The starting design is a nanobody of 113 residues, set against a septal ring lytic transglycosylase of the RlpA family from Paenimyroides ceti, or possibly one domain of it.

Target sequence: MNLRYNPILLILISFIFIGCKSTQNKSKTSFKSEVFACYYHDKFNGRKTASGAKFSNHKLTAAHKTLAFGTKLRVTNVVNNKSVDVIVNDRGPFSKGLELDLSKKAFMKITDDKKHGRLKVTIEKLN

Starting nanobody: DVQLQASGGGSVQAGGSLRLSCVASQNIVGLYFMGWYRQVPGSQRERVALIAGIREKYAGSVEGRFTISRDNAKNSIYLQMNNLKPEDSAVYYCRAQLTYTYWGQGTQVTVSS

Co-folded model of the target and the binder:
């Protein structure tokens, strides 16, 4: 009586169940959902950020109220599902209604309308 | 624990200038939301100027006359106050905020007509 098939199948089934749990893709990578982002005016180019970096609207960076500098974020516009990856290098914004300030390059990569001053986004922490 | 020490207050005639300083006991000035608040007797503290990262924000009554600045190497913030008016007379407080809020001792500014 050959049970080789059953032990392997039971192990595979058990592995599949564990895999299904480990595919807990229920957005446990999301940091914040449906929050708002603005972007920096060009007048800030060349100024020193809170991290001590030279700010540029031509780089992919963000300000956040509390996240450590060097944190990598994926920012997704909820309207068009476009994403951009940014590095936190500054502190802010001041407004309670805003979660992030993006560099202009980052904002314009994901905006659904260039005339928008802010976007509703989902934020995923990558590191 | 964070300690903030404000200084630079004094008496000045209207139209004059003063520069306030606030030194933090820890290297937090670049990491925290920093600001200046003021209070007259019988009133609540009001926000005067904020600095967080690259951005600054001012109360409308002081915009164009006051400048907040930061020196990370000295772990300090400053408030340059120009064209002072009698209504600017108050006790000025510095504040640091992230998870917790820390206040400095006040420094008195008195502007006479």
């Amino acid at each position: 009586m050959n049970l080789r098939y059953n032990p392997i199948l039971l192990i595979l089934i058990s592995f599949i169940f564990i895999g299904c749990k480990s595919t807990q893709n229920k957005s446990k990578t999301s940091f914040k959902s449906e929050v708002f982002a603005c972007y920096y005016h060009d007048k800030f180019n060349g100024r020193k950020t809170a991290s001590g970096a030279k700010f540029s609207n031509h780089k992919l960076t963000a300000a956040h109220k509390t996240l450590a500098f060097g944190t990598k974020l994926r920012v997704t516009n909820v309207v068009n599902n476009k994403s951009v990856d940014v590095i936190v290098n500054d502190r802010g914004p001041f407004s309670k209604g805003l979660e992030l300030d993006l560099s202009k390059k980052a904002f314009m990569k994901i905006t659904d309308d260039k005339k928008h001053g802010r976007l509703k986004v989902t934020i995923e922490k990558l590191n | 624990d964070v300690q903030l020490q404000a200084s630079g207050g004094g008496s000045v005639q209207a139209g004059g200038s003063l520069r306030l300083s606030c030194v933090a006991s820890q290297n937090i000035v670049g990491l925290y939301f920093m600001g200046w608040y003021r209070q007259v007797p019988g009133s609540q503290r009001e926000r005067v100027a904020l600095i967080a990262g690259i951005r600054e924000k001012y109360a409308g009554s002081v915009e164009g006359r006051f400048t907040i600045s930061r020196d990370n190497a000295k772990n300090s913030i400053y408030l340059q106050m120009n064209n002072l008016k009698p209504e600017d007379s108050a006790v000025y407080y510095c504040r640091a905020q992230l998870t917790y809020t820390y206040w400095g001792q006040g420094t008195q500014v008195t502007v006479s007509s």

Each chain is numbered sequentially, without an antibody scheme. Every structure and binding outcome here comes from computation; none has been measured.

In CDR2, the binder's Ile54 sits among the target's Tyr40, Phe44, Arg47 and Phe55. The binder's Arg55 forms a salt bridge with target Asp101 and a hydrogen bond to the backbone of target Tyr39. It also joins binder Phe33, Leu50, Ala52 and Lys57 around target Phe94. In CDR1, Leu31 meets target Phe69 and Arg91, while Phe33 also reaches target Lys65, Arg91 and Gly92. From CDR3, Leu98 touches target Thr66. Each mutant is compared with the template, the best design so far.

## Mutant 1: L31V, L50F

For L31V with L50F, predicted binding to the target is lower. In the template, Leu31 rests on target Phe69 and hydrogen-bonds through its backbone to target Arg91, while Leu50 lies against target Phe94. The mutant has no reliable placement, so neither the shorter valine nor the bulkier phenylalanine can be singled out.

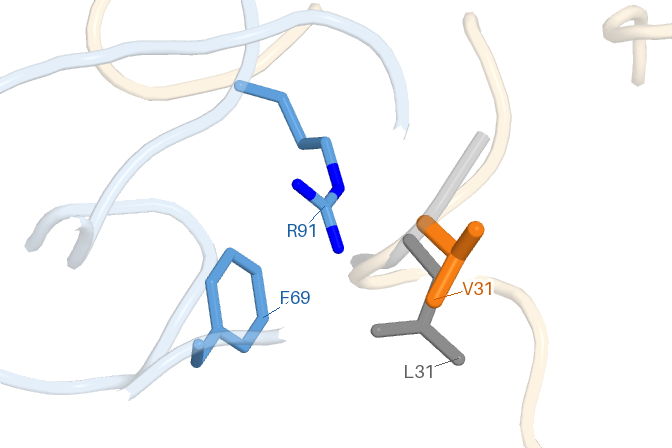
L31V near target Phe69 and Arg91, with the old side chain gray, the new one orange and target residues blue. Dashes in these pictures mark polar contacts in a single prediction; some don't hold up in repeat predictions, and the text doesn't count them.

## Mutant 2: G30N, Y100G

Against the template, G30N with Y100G likely wins on binding. Binder Gly30 only grazes target Ala50 and Phe69, whereas the amide-bearing Asn30 hydrogen-bonds to the backbone of that alanine. Binder position 100 has no lasting contact before or after. The new bond is a plausible cause, though neither swap is tested alone. Both enter the template.

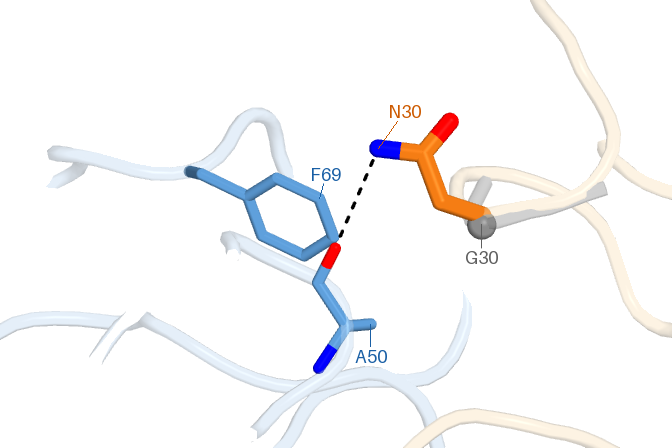
G30N beside target Ala50 and Phe69.

## Mutant 3: L31A, I54L, R55S

With L31A, I54L and R55S, the binder may well bind the target far more avidly, as modelled. Binder Leu54 keeps the isoleucine's four partners and adds target Lys48 and Thr49, plus a backbone hydrogen bond to target Asp90. Leucine branches farther from the backbone, which may let it fill this pocket better. Binder Ser55 retains target Phe94 but gives up Phe44 and the Asp101 salt bridge, and binder Ala31 merely brushes target Arg91.

The nanobody also repositions. Its Tyr32 settles against target Thr66 and Arg91, its Asn30 loses the hydrogen bond, and its Phe33 leaves target Lys65 and Arg91. The credit cannot be divided, and all three swaps are carried forward.

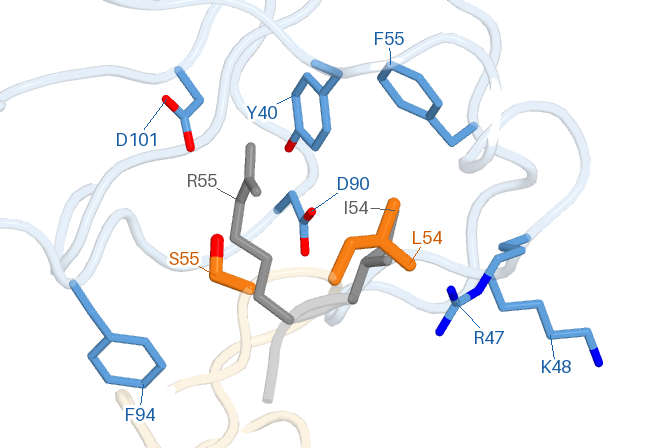
I54L and R55S among target Tyr40, Arg47, Lys48, Phe55, Asp90, Phe94 and Asp101.

## Mutant 4: I51W, L54Y

If the binder undergoes I51W and L54Y, its complex is expected to form far less readily. The template's Ile51 hardly reaches target Phe94, but its Leu54 is closely surrounded by target residues. Two large rings may crowd CDR2, although no dependable complex emerges to show this.

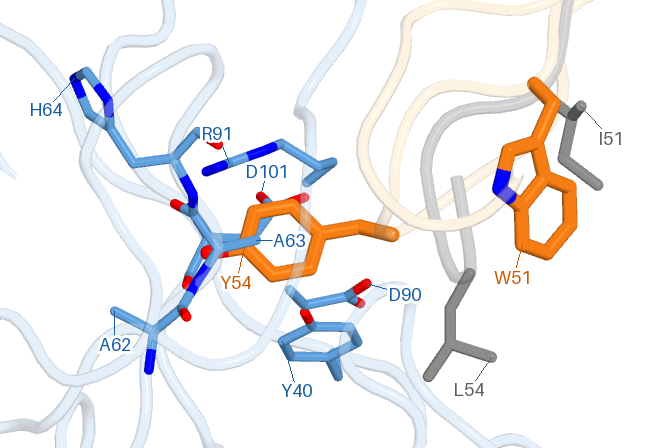
L54Y and I51W laid onto the template's pose, near target Tyr40, His64, Asp90 and Arg91.

## Mutant 5: L50H

With L50H, the binder's predicted hold on the target loosens greatly, and its placement becomes uncertain. This lone swap shows that binder Leu50 matters. Its aliphatic side chain offers target Phe94 a nonpolar surface that a polar imidazole probably cannot supply.

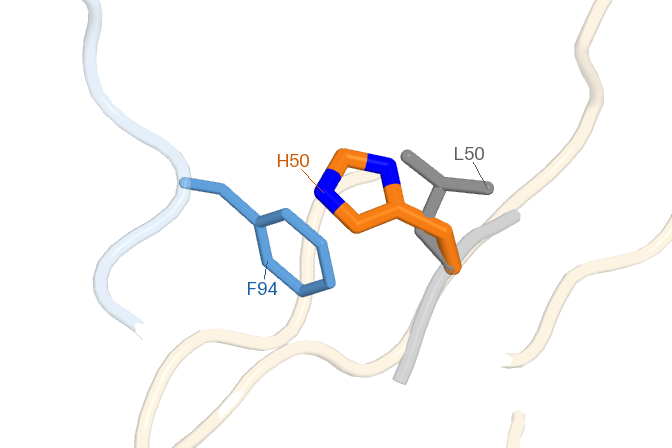
L50H laid onto the template's pose, beside target Phe94.

## Mutant 6: F33A, G53M, L54E

Our model suggests that F33A, G53M and L54E together severely hinder recognition of the target. No trustworthy arrangement is found, and each swap is suspect. Ala33 removes a ring from target Phe94, Met53 adds bulk where glycine skims target Thr49, Ala50, Asp90 and Arg91, and Glu54 brings charge to a partly aromatic pocket.

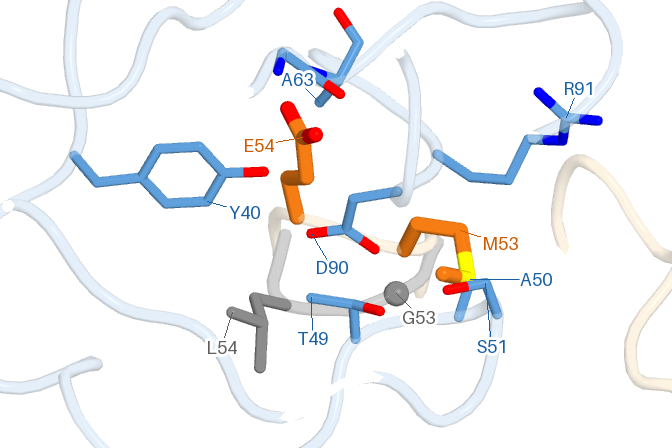
L54E and G53M laid onto the template's pose, near target Tyr40, Thr49, Asp90 and Arg91.

## Mutant 7: L50D

For L50D, computed binding is much lower, with no well-defined complex. A short, charged aspartate replaces the binder leucine beside target Phe94. As with histidine, the loss of hydrophobic contact is a reasonable explanation.

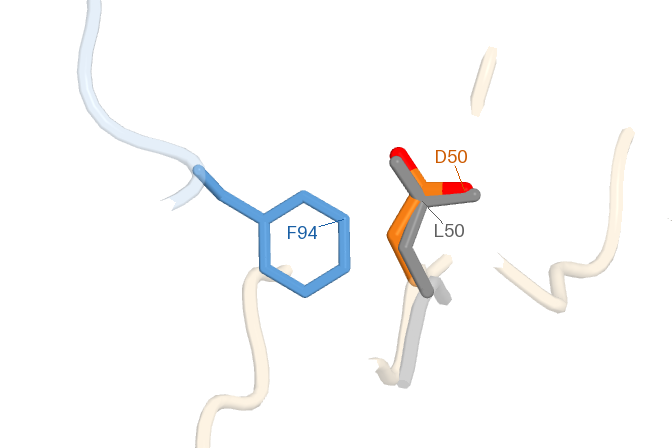
L50D next to target Phe94.

## Mutant 8: L54Y

Against the template, L54Y likely loses heavily on binding. Even without I51W, tyrosine leaves the nanobody with no convincing placement. The pocket lined by target Tyr40, Phe44 and Phe55 is rich in rings, yet seems to lack room for another.

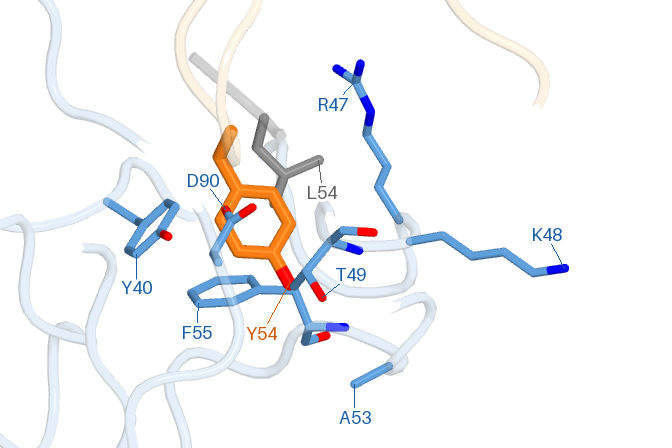
L54Y laid onto the template's pose, among target Tyr40, Arg47, Phe55 and Asp90.

## Mutant 9: F33T, L54I

With F33T and L54I, the binder is predicted to bind far less avidly. Binder Thr33 still meets target Phe94, but the restored Ile54 loses target Thr49 and the hydrogen bond to Asp90. The nanobody moves, taking its Tyr32 off target Thr66 and Arg91, while its Ala31 backbone bonds to that arginine. This fits a preference for leucine, though the smaller residue 33 may share the blame.

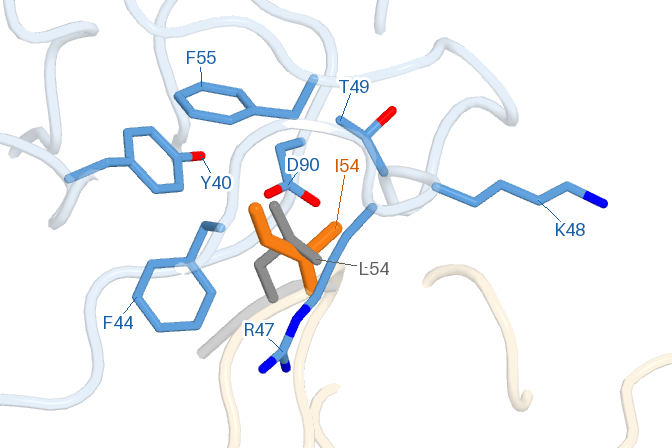
L54I among target Tyr40, Phe44, Thr49, Phe55 and Asp90.

## Mutant 10: F33H, S55M

If the binder undergoes F33H and S55M, its modelled complex forms much less readily. Binder His33 leaves target Phe94 for Lys65, hydrogen-bonding to its backbone, while binder Met55 adds target Tyr40 and Phe44 to its Phe94 contact. In the altered orientation, binder Asn30, Ala31 and Leu98 regain earlier contacts, but Tyr32 loses both target partners. The additions apparently fail to repay what the two aromatic residues give up.

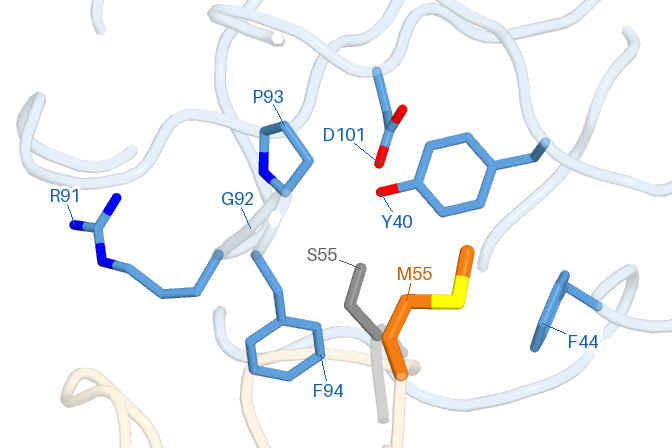
S55M near target Tyr40, Phe44, Phe94 and Asp101.

## Mutant 11: L54V

With L54V, the computed hold on the target loosens sharply. Binder Val54 keeps target Tyr40, Phe44, Arg47 and Thr49, but loses Lys48, Phe55 and the hydrogen bond to Asp90. Binder Asn30, Ala31 and Phe33 recover old contacts, while Tyr32 parts from target Arg91. Since valine is also hydrophobic, this lone swap suggests that the pocket needs leucine's reach and shape.

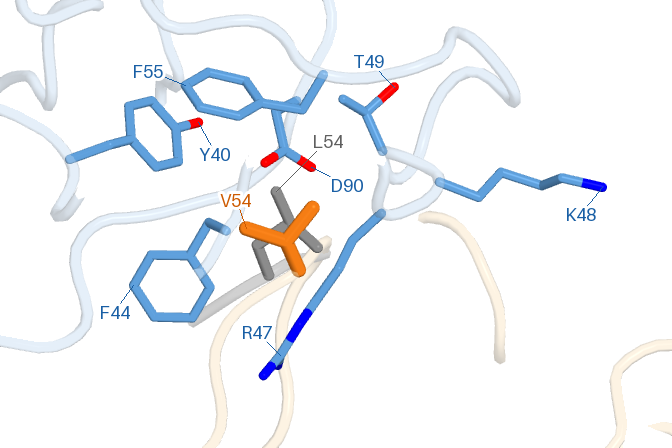
L54V among target Tyr40, Phe44, Lys48, Phe55 and Asp90.

## Mutant 12: A31R, S55R, E56T

Our model suggests that A31R, S55R and E56T together hinder recognition. Binder Arg31 lies on target Phe69 and makes a backbone hydrogen bond to Arg91, and binder Arg55 restores the salt bridge to target Asp101. Binder Thr56, however, forfeits the glutamate's salt bridge to target Arg47 and just grazes Phe94. The nanobody slips toward its earlier contacts, with Tyr32 disengaged and Leu54 off target Lys48. Regaining a charge pair seems not to offset these losses.

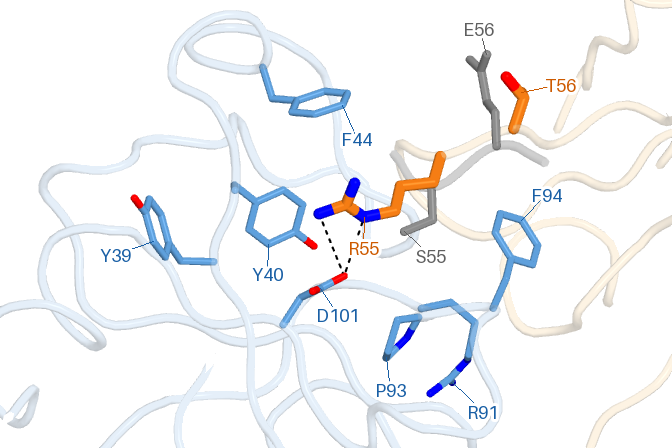
S55R and E56T near target Tyr40, Phe44, Phe94 and Asp101.

## Mutant 13: A31L, F33L, L54F

For A31L, F33L and L54F, expected binding is far lower, and the complex is poorly defined. Binder position 31, barely in contact, regains its original leucine, while position 33 loses its ring beside target Phe94. Phe54 may overfill the pocket as tyrosine seems to, but its effect is not isolated.

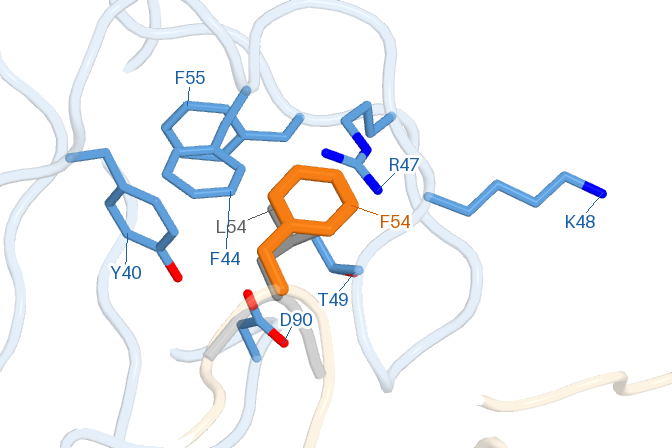
L54F among target Tyr40, Phe44, Arg47 and Phe55.

## Mutant 14: L98Y

Against the template, L98Y likely wins on binding. Neither leucine nor tyrosine at this CDR3 position touches the target consistently, so contacts do not explain the gain. Tyr98 joins the template.

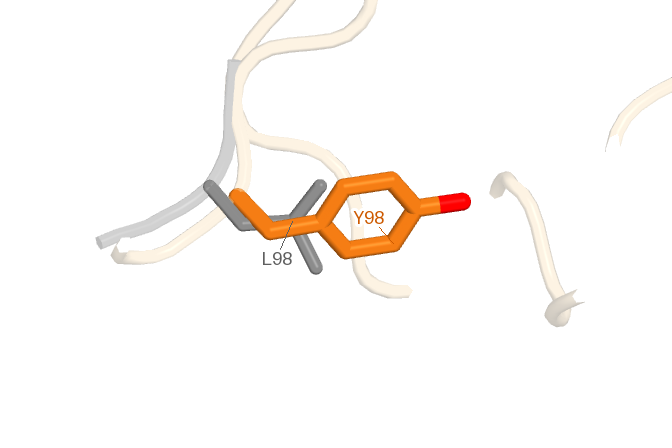
L98Y, with no target residue close enough to draw.

## Mutant 15: L54M, S55L

With L54M and S55L, the binder may well bind far less avidly, and the prediction yields no secure placement. Binder Met54 is hydrophobic but unbranched, and may fit the pocket less snugly than leucine. Binder Leu55 may also be too bulky for the serine's place beside target Phe94.

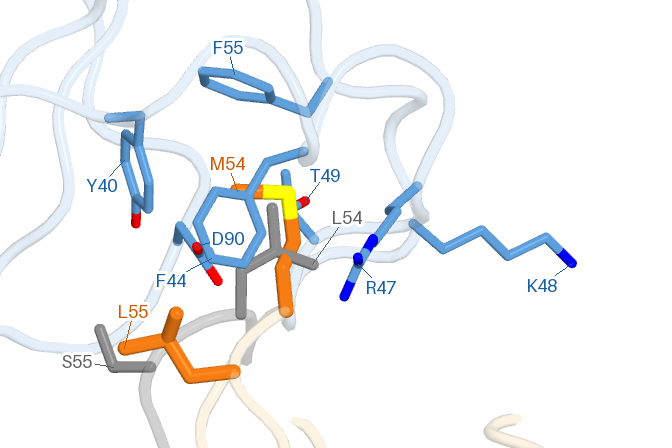
L54M and S55L near target Tyr40, Phe44, Phe55 and Asp90.

## Mutant 16: Y32L, L50A, E56R

If the binder undergoes Y32L, L50A and E56R, its complex is expected to form far less readily. Leu32 removes the ring resting on target Thr66 and Arg91, Ala50 offers target Phe94 less surface, and Arg56 puts a like charge opposite target Arg47. With no reliable structure, their shares remain unknown.

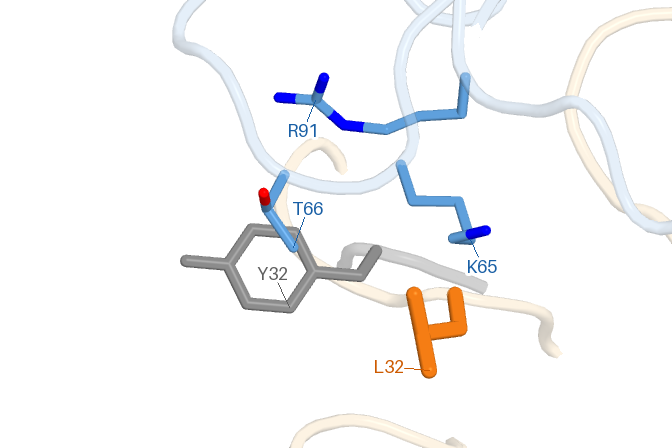
Y32L beside target Lys65, Thr66 and Arg91.

## Mutant 17: L50E, G53K, S55V

With L50E, G53K and S55V, the predicted hold loosens markedly, leaving no credible arrangement. Binder Glu50 again places charge beside target Phe94, and binder Val55 adds branching near the same ring. Binder Lys53 replaces a glycine close to target Asp90 and Arg91, where a long side chain may not fit.

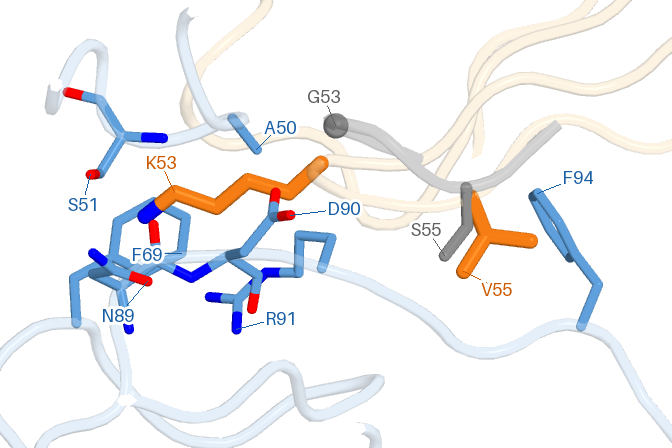
S55V and G53K laid onto the template's pose, near target Ala50, Asp90, Arg91 and Phe94.

## Mutant 18: A52D, L54P, S55D

Our model suggests that A52D, L54P and S55D strongly hinder recognition, with no settled complex. The template's Ala52 nestles against target Arg91 and Phe94, and its Ser55 also touches that ring, so both aspartates bring charge to a nonpolar surface. Binder Pro54 lacks a backbone NH, which could cost the hydrogen bond to target Asp90.

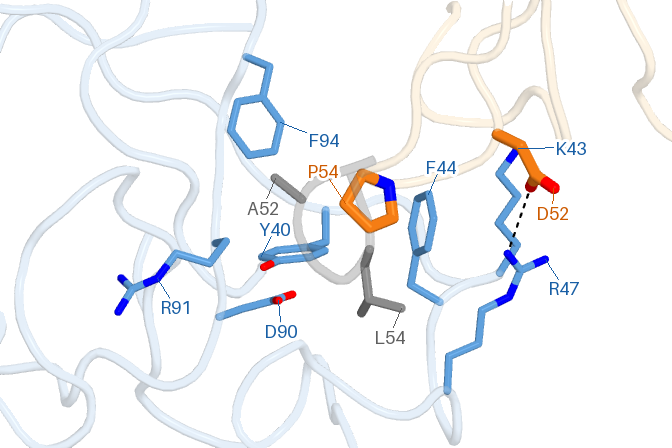
L54P and A52D near target Tyr40, Phe44, Asp90, Arg91 and Phe94.

## Mutant 19: Y32N, L54F

For Y32N with L54F, predicted binding is much lower, and the nanobody cannot be placed with confidence. Binder Asn32 has less surface than tyrosine to offer target Thr66 and Arg91, and binder Phe54 again brings a ring to the leucine's pocket. Either could be responsible.

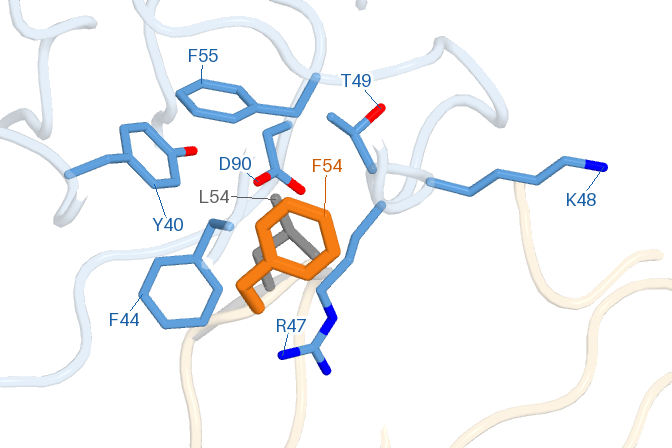
L54F beside target Tyr40, Phe44, Phe55 and Asp90.

## What the target favors

The best design is mutant 14, which carries G30N, L31A, I54L, R55S, L98Y and Y100G. It is predicted to bind far better than the start, through a confidently modelled interface.

Final nanobody: DVQLQASGGGSVQAGGSLRLSCVASQNIVNAYFMGWYRQVPGSQRERVALIAGLSEKYAGSVEGRFTISRDNAKNSIYLQMNNLKPEDSAVYYCRAQYTGTYWGQGTQVTVSS

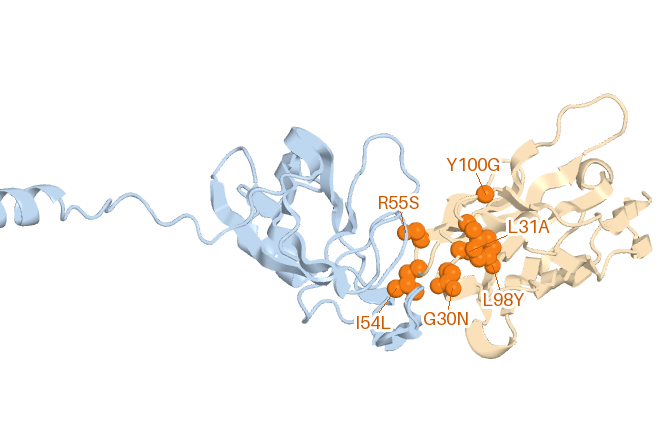
The final complex, with the target pale blue, the binder pale orange and side chains that differ from the start as orange spheres.

The predictions favor a CDR2 fitted to two target features. One is the pocket of Tyr40, Phe44, Arg47, Lys48, Thr49 and Phe55, best filled by binder Leu54, whose backbone hydrogen-bonds to target Asp90. Valine and tyrosine each fare much worse alone, and every other replacement tried on Leu54 belongs to a losing mutant. The second feature is target Phe94, surrounded by binder Phe33, Leu50, Ala52, Ser55 and Lys57. Here the models favor nonpolar leucine at position 50 and disfavor histidine or aspartate.

On less direct evidence, from combined swaps, they favor keeping binder positions 52, 53 and 55 small, Phe33 against target Phe94, Tyr32 against target Thr66 and Arg91, and acidic Glu56 opposite target Arg47. At the edge, binder Val29 meets target Phe69, and framework Arg70 and Asn72 meet target Ala50. Binder Tyr98 helps for reasons the contacts leave open. Overall, the predictions argue against bulk or charge in the tight parts of CDR2, and against gaining peripheral bonds at the expense of the fit of binder Leu54 and Tyr32.